# Mutations in a minibinder designed against an Imm8 family immunity protein

The starting design was a 90-residue helical minibinder directed at an Imm8 family immunity protein from Roseovarius sp., possibly a single domain of it. All structures and changes in binding described here were computed, and none was checked by experiment.

Target: MLDPEVKSIDWVDAFPPNDGTPAMLAMTASIGERGNDAADNFQLIVCNPAWIATQVPNCSGLWPRGMLIVETITPGHVQKTLEALVYQFRRSHSWPAFTERLSRYLLWEYEDFNLPMGEPVVP

Starting design: SKFKKALKFLKKIFIKYFKVDEKEFEKLGFEKYSDENFEEFIKKVIKAIKKLKKKKKKIPLRAFNFFLYYASLLGYKLSPETLEEVKKLR

The binder met the target with two helices. On helix 1, Lys8, Lys12 and Lys16 formed salt bridges with target Asp10 and Asp13, while Phe9 and Tyr17 lay against the target's strands. On helix 4, Phe66, Tyr69, Tyr70, Leu73 and Leu74 covered a largely hydrophobic surface that included target Met24, Ala26, Ile45 and Leu107. Each variant was made from the running best, initially this design, and compared with it.

## Lys12Arg, Phe66Tyr and Tyr69Leu

Binder Lys12 paired with target Asp10, Phe66 sat among target Ala26, Gln43, Leu44, Ile45 and Leu107, and Tyr69 hydrogen-bonded to the backbone of target Arg65. Replacing all three was predicted to destabilize the complex. No reliable pose emerged, and the mutations' effects could not be separated.

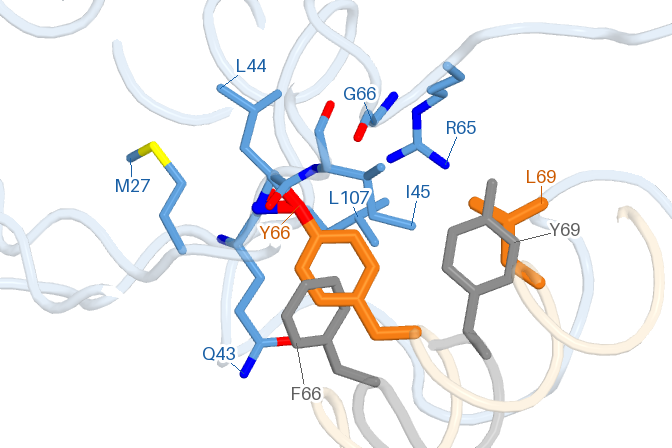
Phe66Tyr and Tyr69Leu near target Gln43, Ile45, Arg65 and Leu107, with old side chains gray, new ones orange and target residues blue. Dashes in these pictures mark polar contacts in a single prediction; the text counts only contacts that most of the models share.

## Phe66Ile

Here only Phe66, the ring spanning target Ala26 to Leu107, was exchanged. Isoleucine was predicted to destabilize the complex and left the pose uncertain. A shorter, branched side chain probably could not cover the same surface.

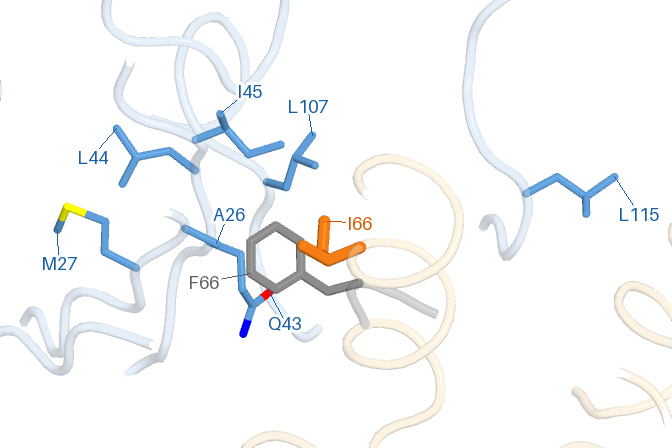
Phe66Ile among target Ala26, Gln43, Ile45 and Leu107.

## Leu74Arg

Binder Leu74 rested against target Met24. With arginine, predicted stability was about unchanged. Arg74 added a salt bridge to target Asp13 and a hydrogen bond to the Met24 backbone, but the pose shifted and binder Lys8 and Lys16 lost their salt bridges. Gains and losses apparently canceled, and the mutation was not kept.

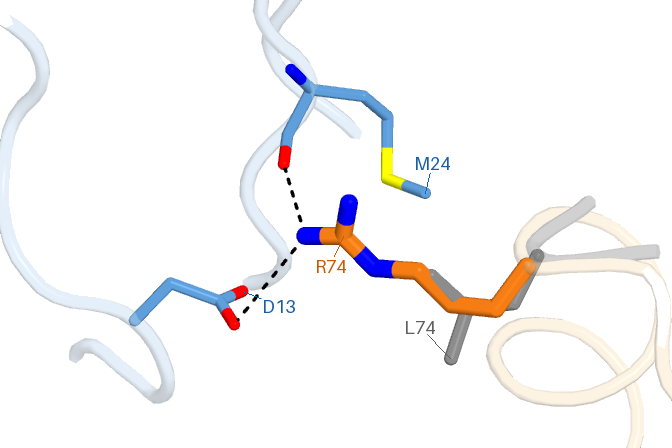
Leu74Arg beside target Asp13 and Met24.

## Tyr69Met

Besides its hydrogen bond, binder Tyr69 contacted target Ile45 and Leu107. The prediction for methionine was a less stable complex, with no dependable pose. Methionine is hydrophobic but lacks both ring and hydroxyl, and either may have mattered.

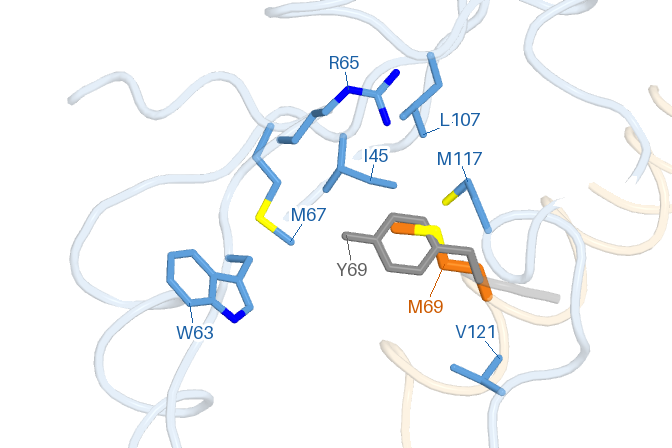
Tyr69Met near target Ile45, Arg65 and Leu107.

## Leu73Tyr

Binder Leu73 nestled against target Ile45, Trp51 and Met67. Tyrosine was predicted to destabilize the complex. The pose was unresolved, though a bulkier side chain with a polar tip plausibly suited this nonpolar pocket poorly.

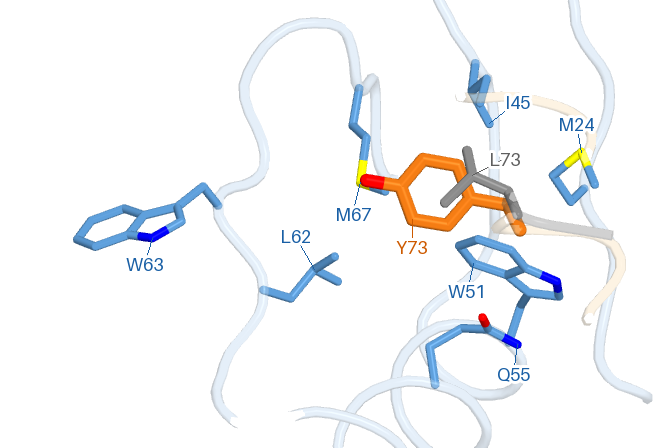
Leu73Tyr among target Ile45, Trp51 and Met67.

## Arg90Leu

The binder's terminal Arg90 only grazed target Asp112. Leucine made no appreciable difference to predicted stability and was not retained. This fitted a peripheral position, although the variant's pose was uncertain.

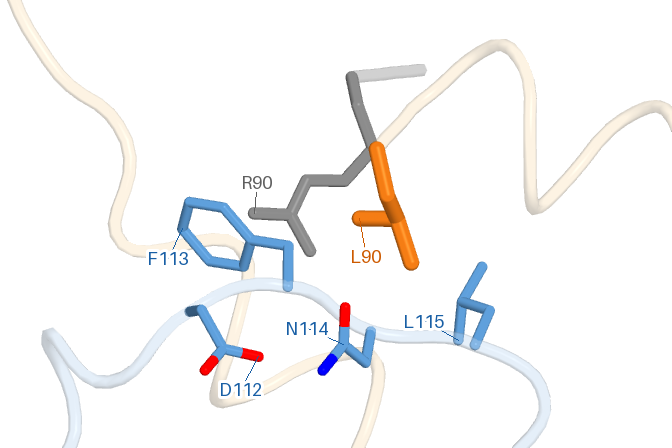
Arg90Leu near target Asp112 and Phe113.

## Tyr69Val

Valine replaced binder Tyr69, which reached target Ile45, Leu107 and the Arg65 backbone. A destabilized complex was predicted, without a trustworthy pose. Like methionine, valine could supply neither the aromatic surface nor the hydroxyl, a likely explanation for both results.

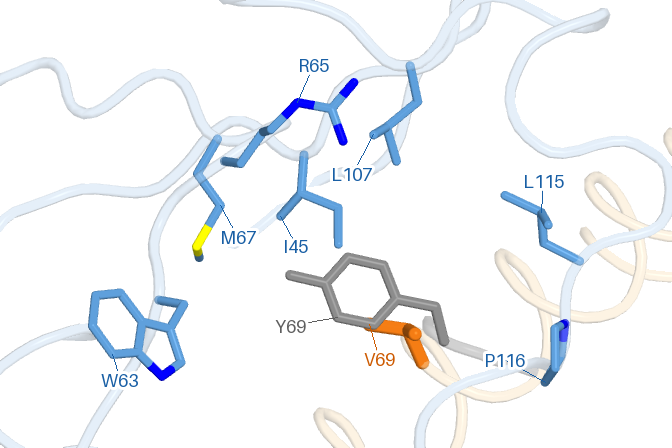
Tyr69Val near target Ile45, Arg65 and Leu107.

## Lys5Arg

Binder Lys5 made only marginal contact with target Asp13. Arginine was predicted to stabilize the complex, and this variant became the running best. Arg5 took over the Asp13 salt bridge from binder Lys8 and hydrogen-bonded to the backbone of target Met24, while binder Tyr70 gained a hydrogen bond to Asp13. The longer reach and multiple donors of arginine probably let it hold both partners at once.

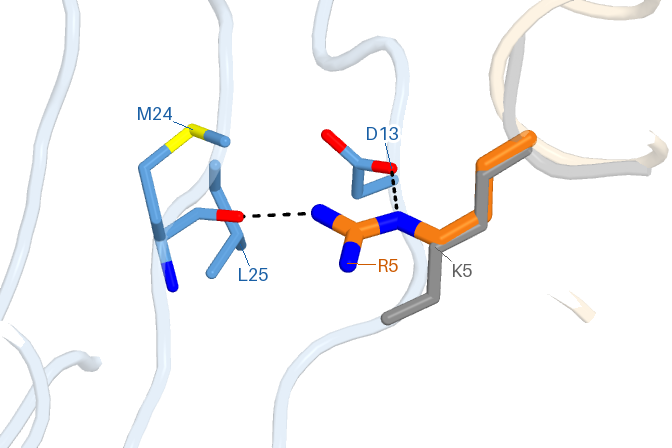
Lys5Arg beside target Asp13 and Met24.

## Arg5Met, Tyr70His and Lys77Glu

Binder Arg5 and Tyr70 both engaged target Asp13 and Met24, whereas Lys77 had no lasting contact. Together these mutations were predicted to destabilize the complex strongly, and no pose could be trusted. Losing the Arg5 salt bridge may have contributed, but its share was not isolated.

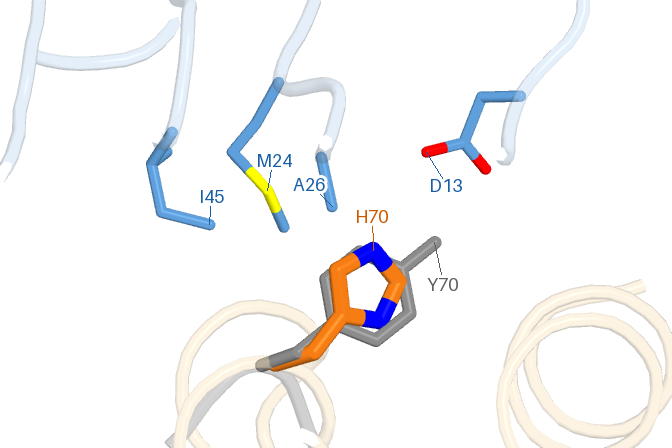
Tyr70His near target Asp13, Met24 and Ala26, with the variant superimposed on the earlier design's pose.

## Arg5Ile

This variant changed only Arg5, the link between target Asp13 and the Met24 backbone. The predicted destabilization was large, and the pose indeterminate. Isoleucine can form neither polar interaction, which suggested that the position needed a charged hydrogen-bond donor.

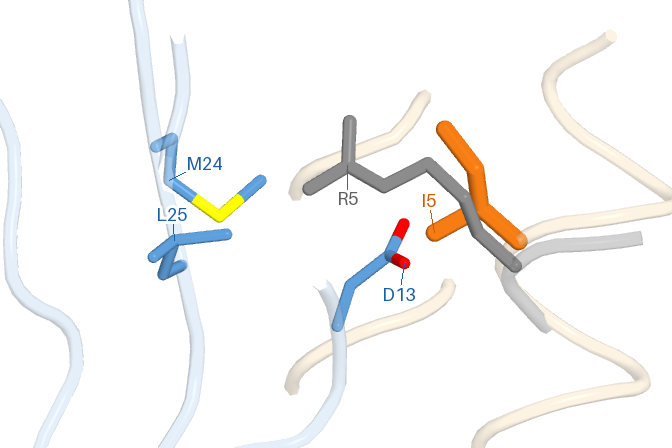
Arg5Ile beside target Asp13 and Met24.

## Tyr70Ala, Ser72Ile and Arg90Tyr

Binder Tyr70 covered target Met24 and Ala26, Ser72 brushed target Met117 and Gly118, and Arg90 had no stable partner. The combination was predicted to destabilize the complex severely and gave no credible pose. Removing the Tyr70 ring was a possible cause, though not tested alone.

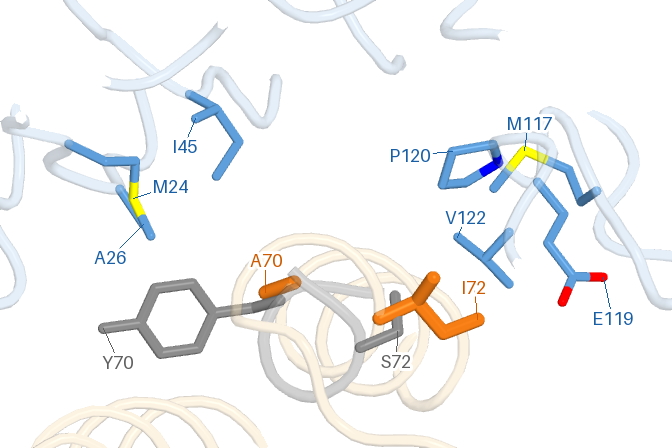
Tyr70Ala and Ser72Ile near target Met24, Ala26 and Met117.

## Lys12Met, Arg62Leu and Leu83Val

Binder Lys12 paired with target Asp10, Arg62 contacted target Gln43 and Glu109, and Leu83 touched target Met117. A much less stable complex was predicted, with its pose in doubt. Removing two positive charges facing acidic residues may have been responsible, but no single mutation could be blamed.

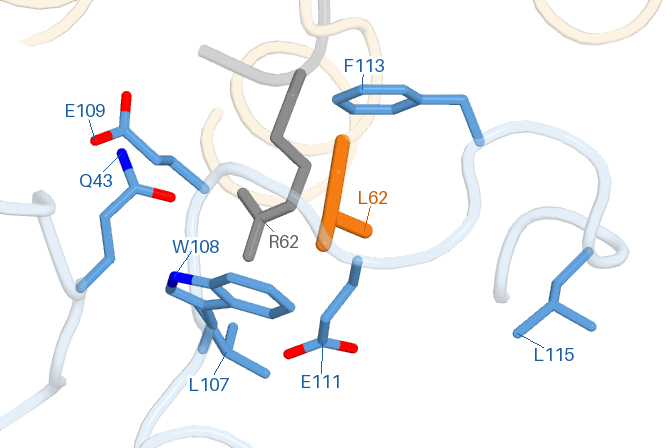
Arg62Leu near target Gln43, Glu109 and Glu111.

## Tyr70Phe

Binder Tyr70 offered its hydroxyl to target Asp13 and its ring to target Met24 and Ala26. Phenylalanine left predicted stability essentially the same and was not adopted. The ring contacts survived without the hydrogen bond, implying that the hydroxyl contributed little.

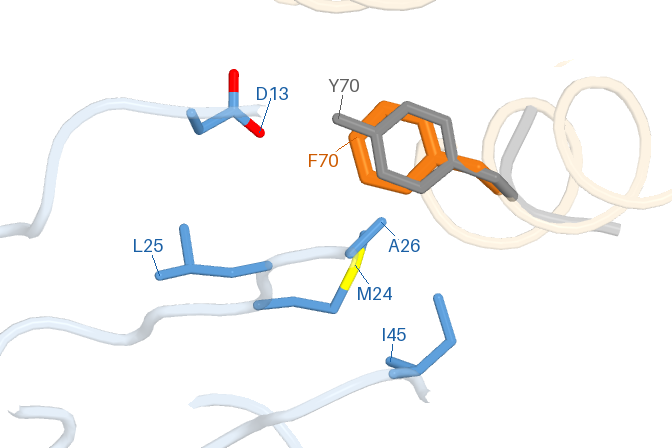
Tyr70Phe beside target Asp13, Met24 and Ala26.

## Asn65Glu

Binder Asn65 leaned against target Phe113. Glutamate was predicted to stabilize the complex greatly and was carried forward. It kept the Phe113 contact, while binder Arg62 gained a salt bridge with target Glu111, despite also nearing the like charge of target Arg65. Glutamate may have helped orient Arg62, a helical turn away; its own contacts did not explain so large a gain.

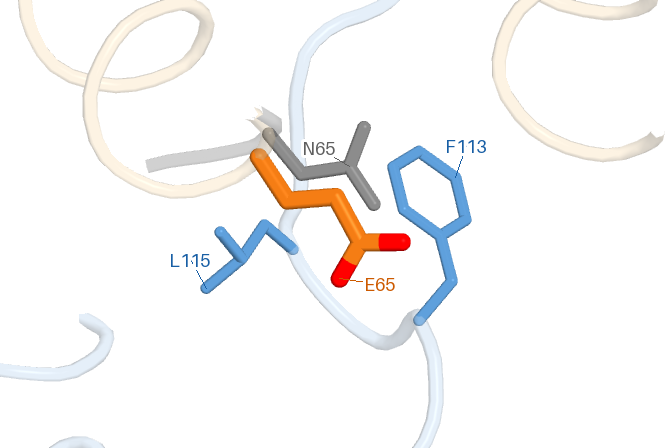
Asn65Glu beside target Phe113 and Leu115.

## Leu73Phe

Binder Leu73 now touched target Met24, Ile45, Trp51 and Met67. Phenylalanine was predicted to destabilize the complex. It kept these contacts and added target Leu62, but binder Arg62 and Arg90 lost hydrogen bonds to the backbone of target Asp112 and Glu111, respectively. Accommodating the larger ring may have strained the interface elsewhere.

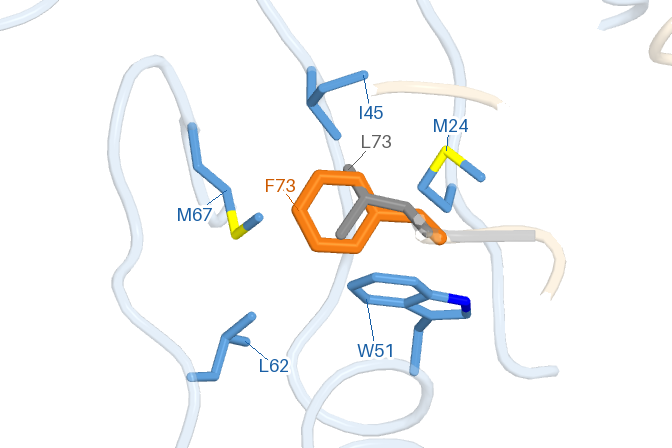
Leu73Phe among target Met24, Ile45, Trp51, Leu62 and Met67.

## Tyr17Phe, Phe66Val and Tyr69His

Binder Tyr17 by now only skimmed target Asp10, Thr28 and Asn41, while Phe66 and Tyr69 were extensively engaged around target Ile45 and Leu107. Changing all three was predicted to destabilize the complex. Phe17 made closer contact, but Val66 retained only target Gln43 and Leu107, and His69 scarcely reached the target. The depleted hydrophobic core was a plausible contributor.

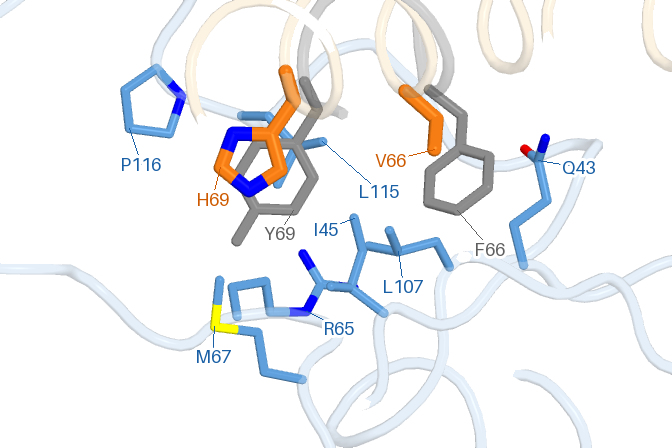
Phe66Val and Tyr69His near target Gln43, Ile45, Arg65 and Leu107.

## Tyr17Phe

Next, only the hydroxyl was removed from binder Tyr17, lying loosely by target Thr28 and Asn41. The complex was predicted to be destabilized. Phe17 settled against target Thr28, Asn41, Gln43 and Glu109, but the pose shifted, breaking the bonds from binder Lys16 to target Asp10 and from binder Lys12 to the target Trp11 backbone. These losses perhaps outweighed the added packing.

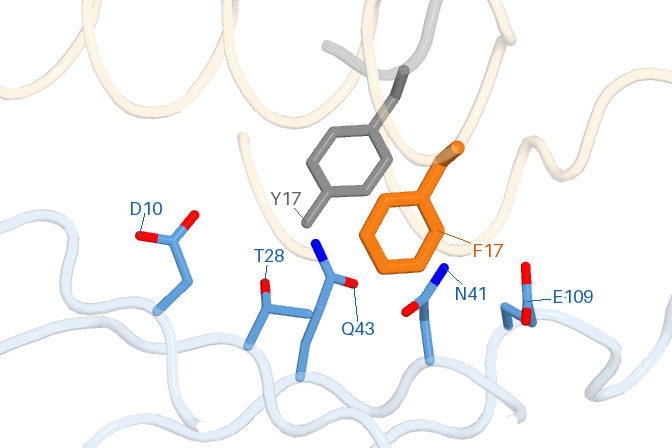
Tyr17Phe among target Thr28, Asn41, Gln43 and Glu109.

## Glu65Ala

Binder Glu65, adjoining target Phe113, was shortened to alanine. This was predicted to destabilize the complex sharply. Ala65 still touched Phe113, but distant binder Lys12 and Lys16 lost their bonds to target Trp11 and Asp10, respectively. Since asparagine, glutamate and alanine all reached Phe113, the advantage of glutamate probably lay in its length or charge.

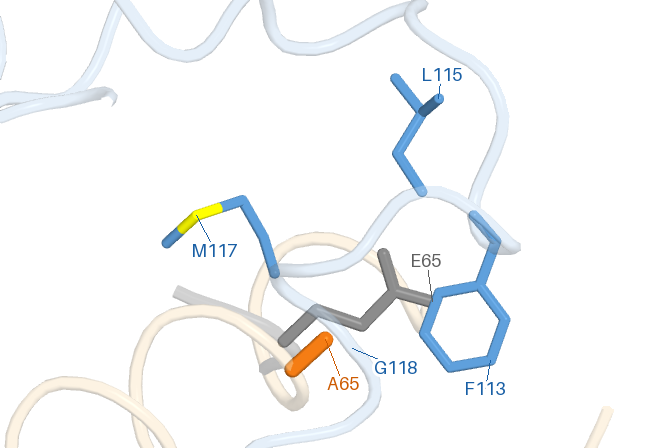
Glu65Ala near target Phe113, Leu115 and Met117.

## Phe9Leu, Tyr17Phe and Leu73Phe

Binder Phe9 contacted target Val12 and Ala26, Tyr17 lay loosely near target Thr28, and Leu73 occupied the pocket by target Trp51. The three mutations together were predicted to stabilize the complex and were retained. Leu9 kept only Val12, Phe17 lay against target Thr28, Asn41, Gln43 and Glu109, and Phe73 exchanged target Ile45 for target Leu62. Each new phenylalanine had been unfavorable alone. The smaller Leu9 may have let the helices settle around them, but it was never tested separately.

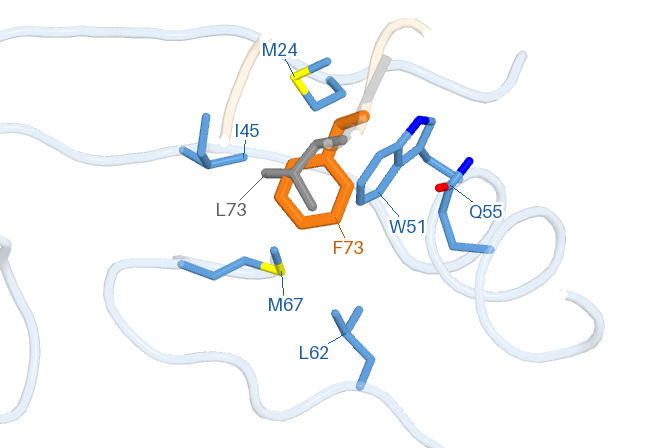
Leu73Phe among target Met24, Trp51, Leu62 and Met67.

## The resulting design

This last variant was the best overall. It carried Lys5Arg, Phe9Leu, Tyr17Phe, Asn65Glu and Leu73Phe, and was predicted to form a far more stable complex than the starting design, with a confidently modeled interface.

Final design: SKFKRALKLLKKIFIKFFKVDEKEFEKLGFEKYSDENFEEFIKKVIKAIKKLKKKKKKIPLRAFEFFLYYASFLGYKLSPETLEEVKKLR

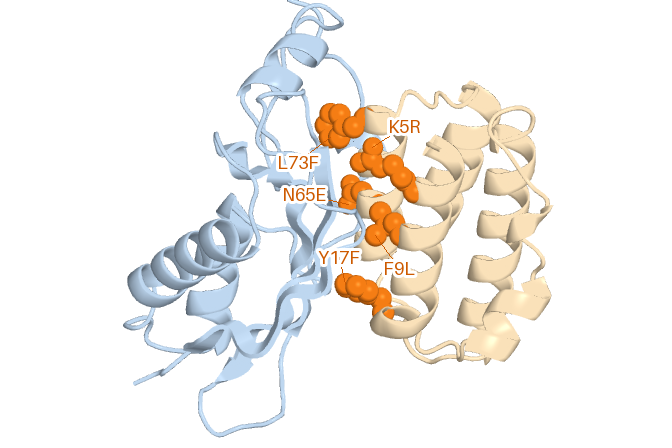
The final complex, with the target pale blue, the binder pale orange and side chains differing from the start as orange spheres.

The predictions favored an aromatic core on helix 4. Binder Phe66 and Tyr69 covered target Ile45 and Leu107, and every variant replacing either fared worse. At binder position 70, over target Met24 and Ala26, tyrosine and phenylalanine served equally well.

Around this core, they favored specific charged residues. Binder Arg5 joined target Asp13 to the Met24 backbone, and Glu65 finally lay against target Phe113, Leu115 and Met117, hydrogen-bonding to the Leu115 backbone. Binder Lys12 and Arg62 retained salt bridges to target Asp10 and Glu111, although neither was tested alone.

The predictions argued against shrinking the core rings, placing a nonpolar residue at binder position 5 or alanine at 65, and introducing tyrosine at 73. Phenylalanine at binder positions 17 and 73 was favored only together and alongside Leu9, so added contacts helped only where the rest of the interface could apparently accommodate them.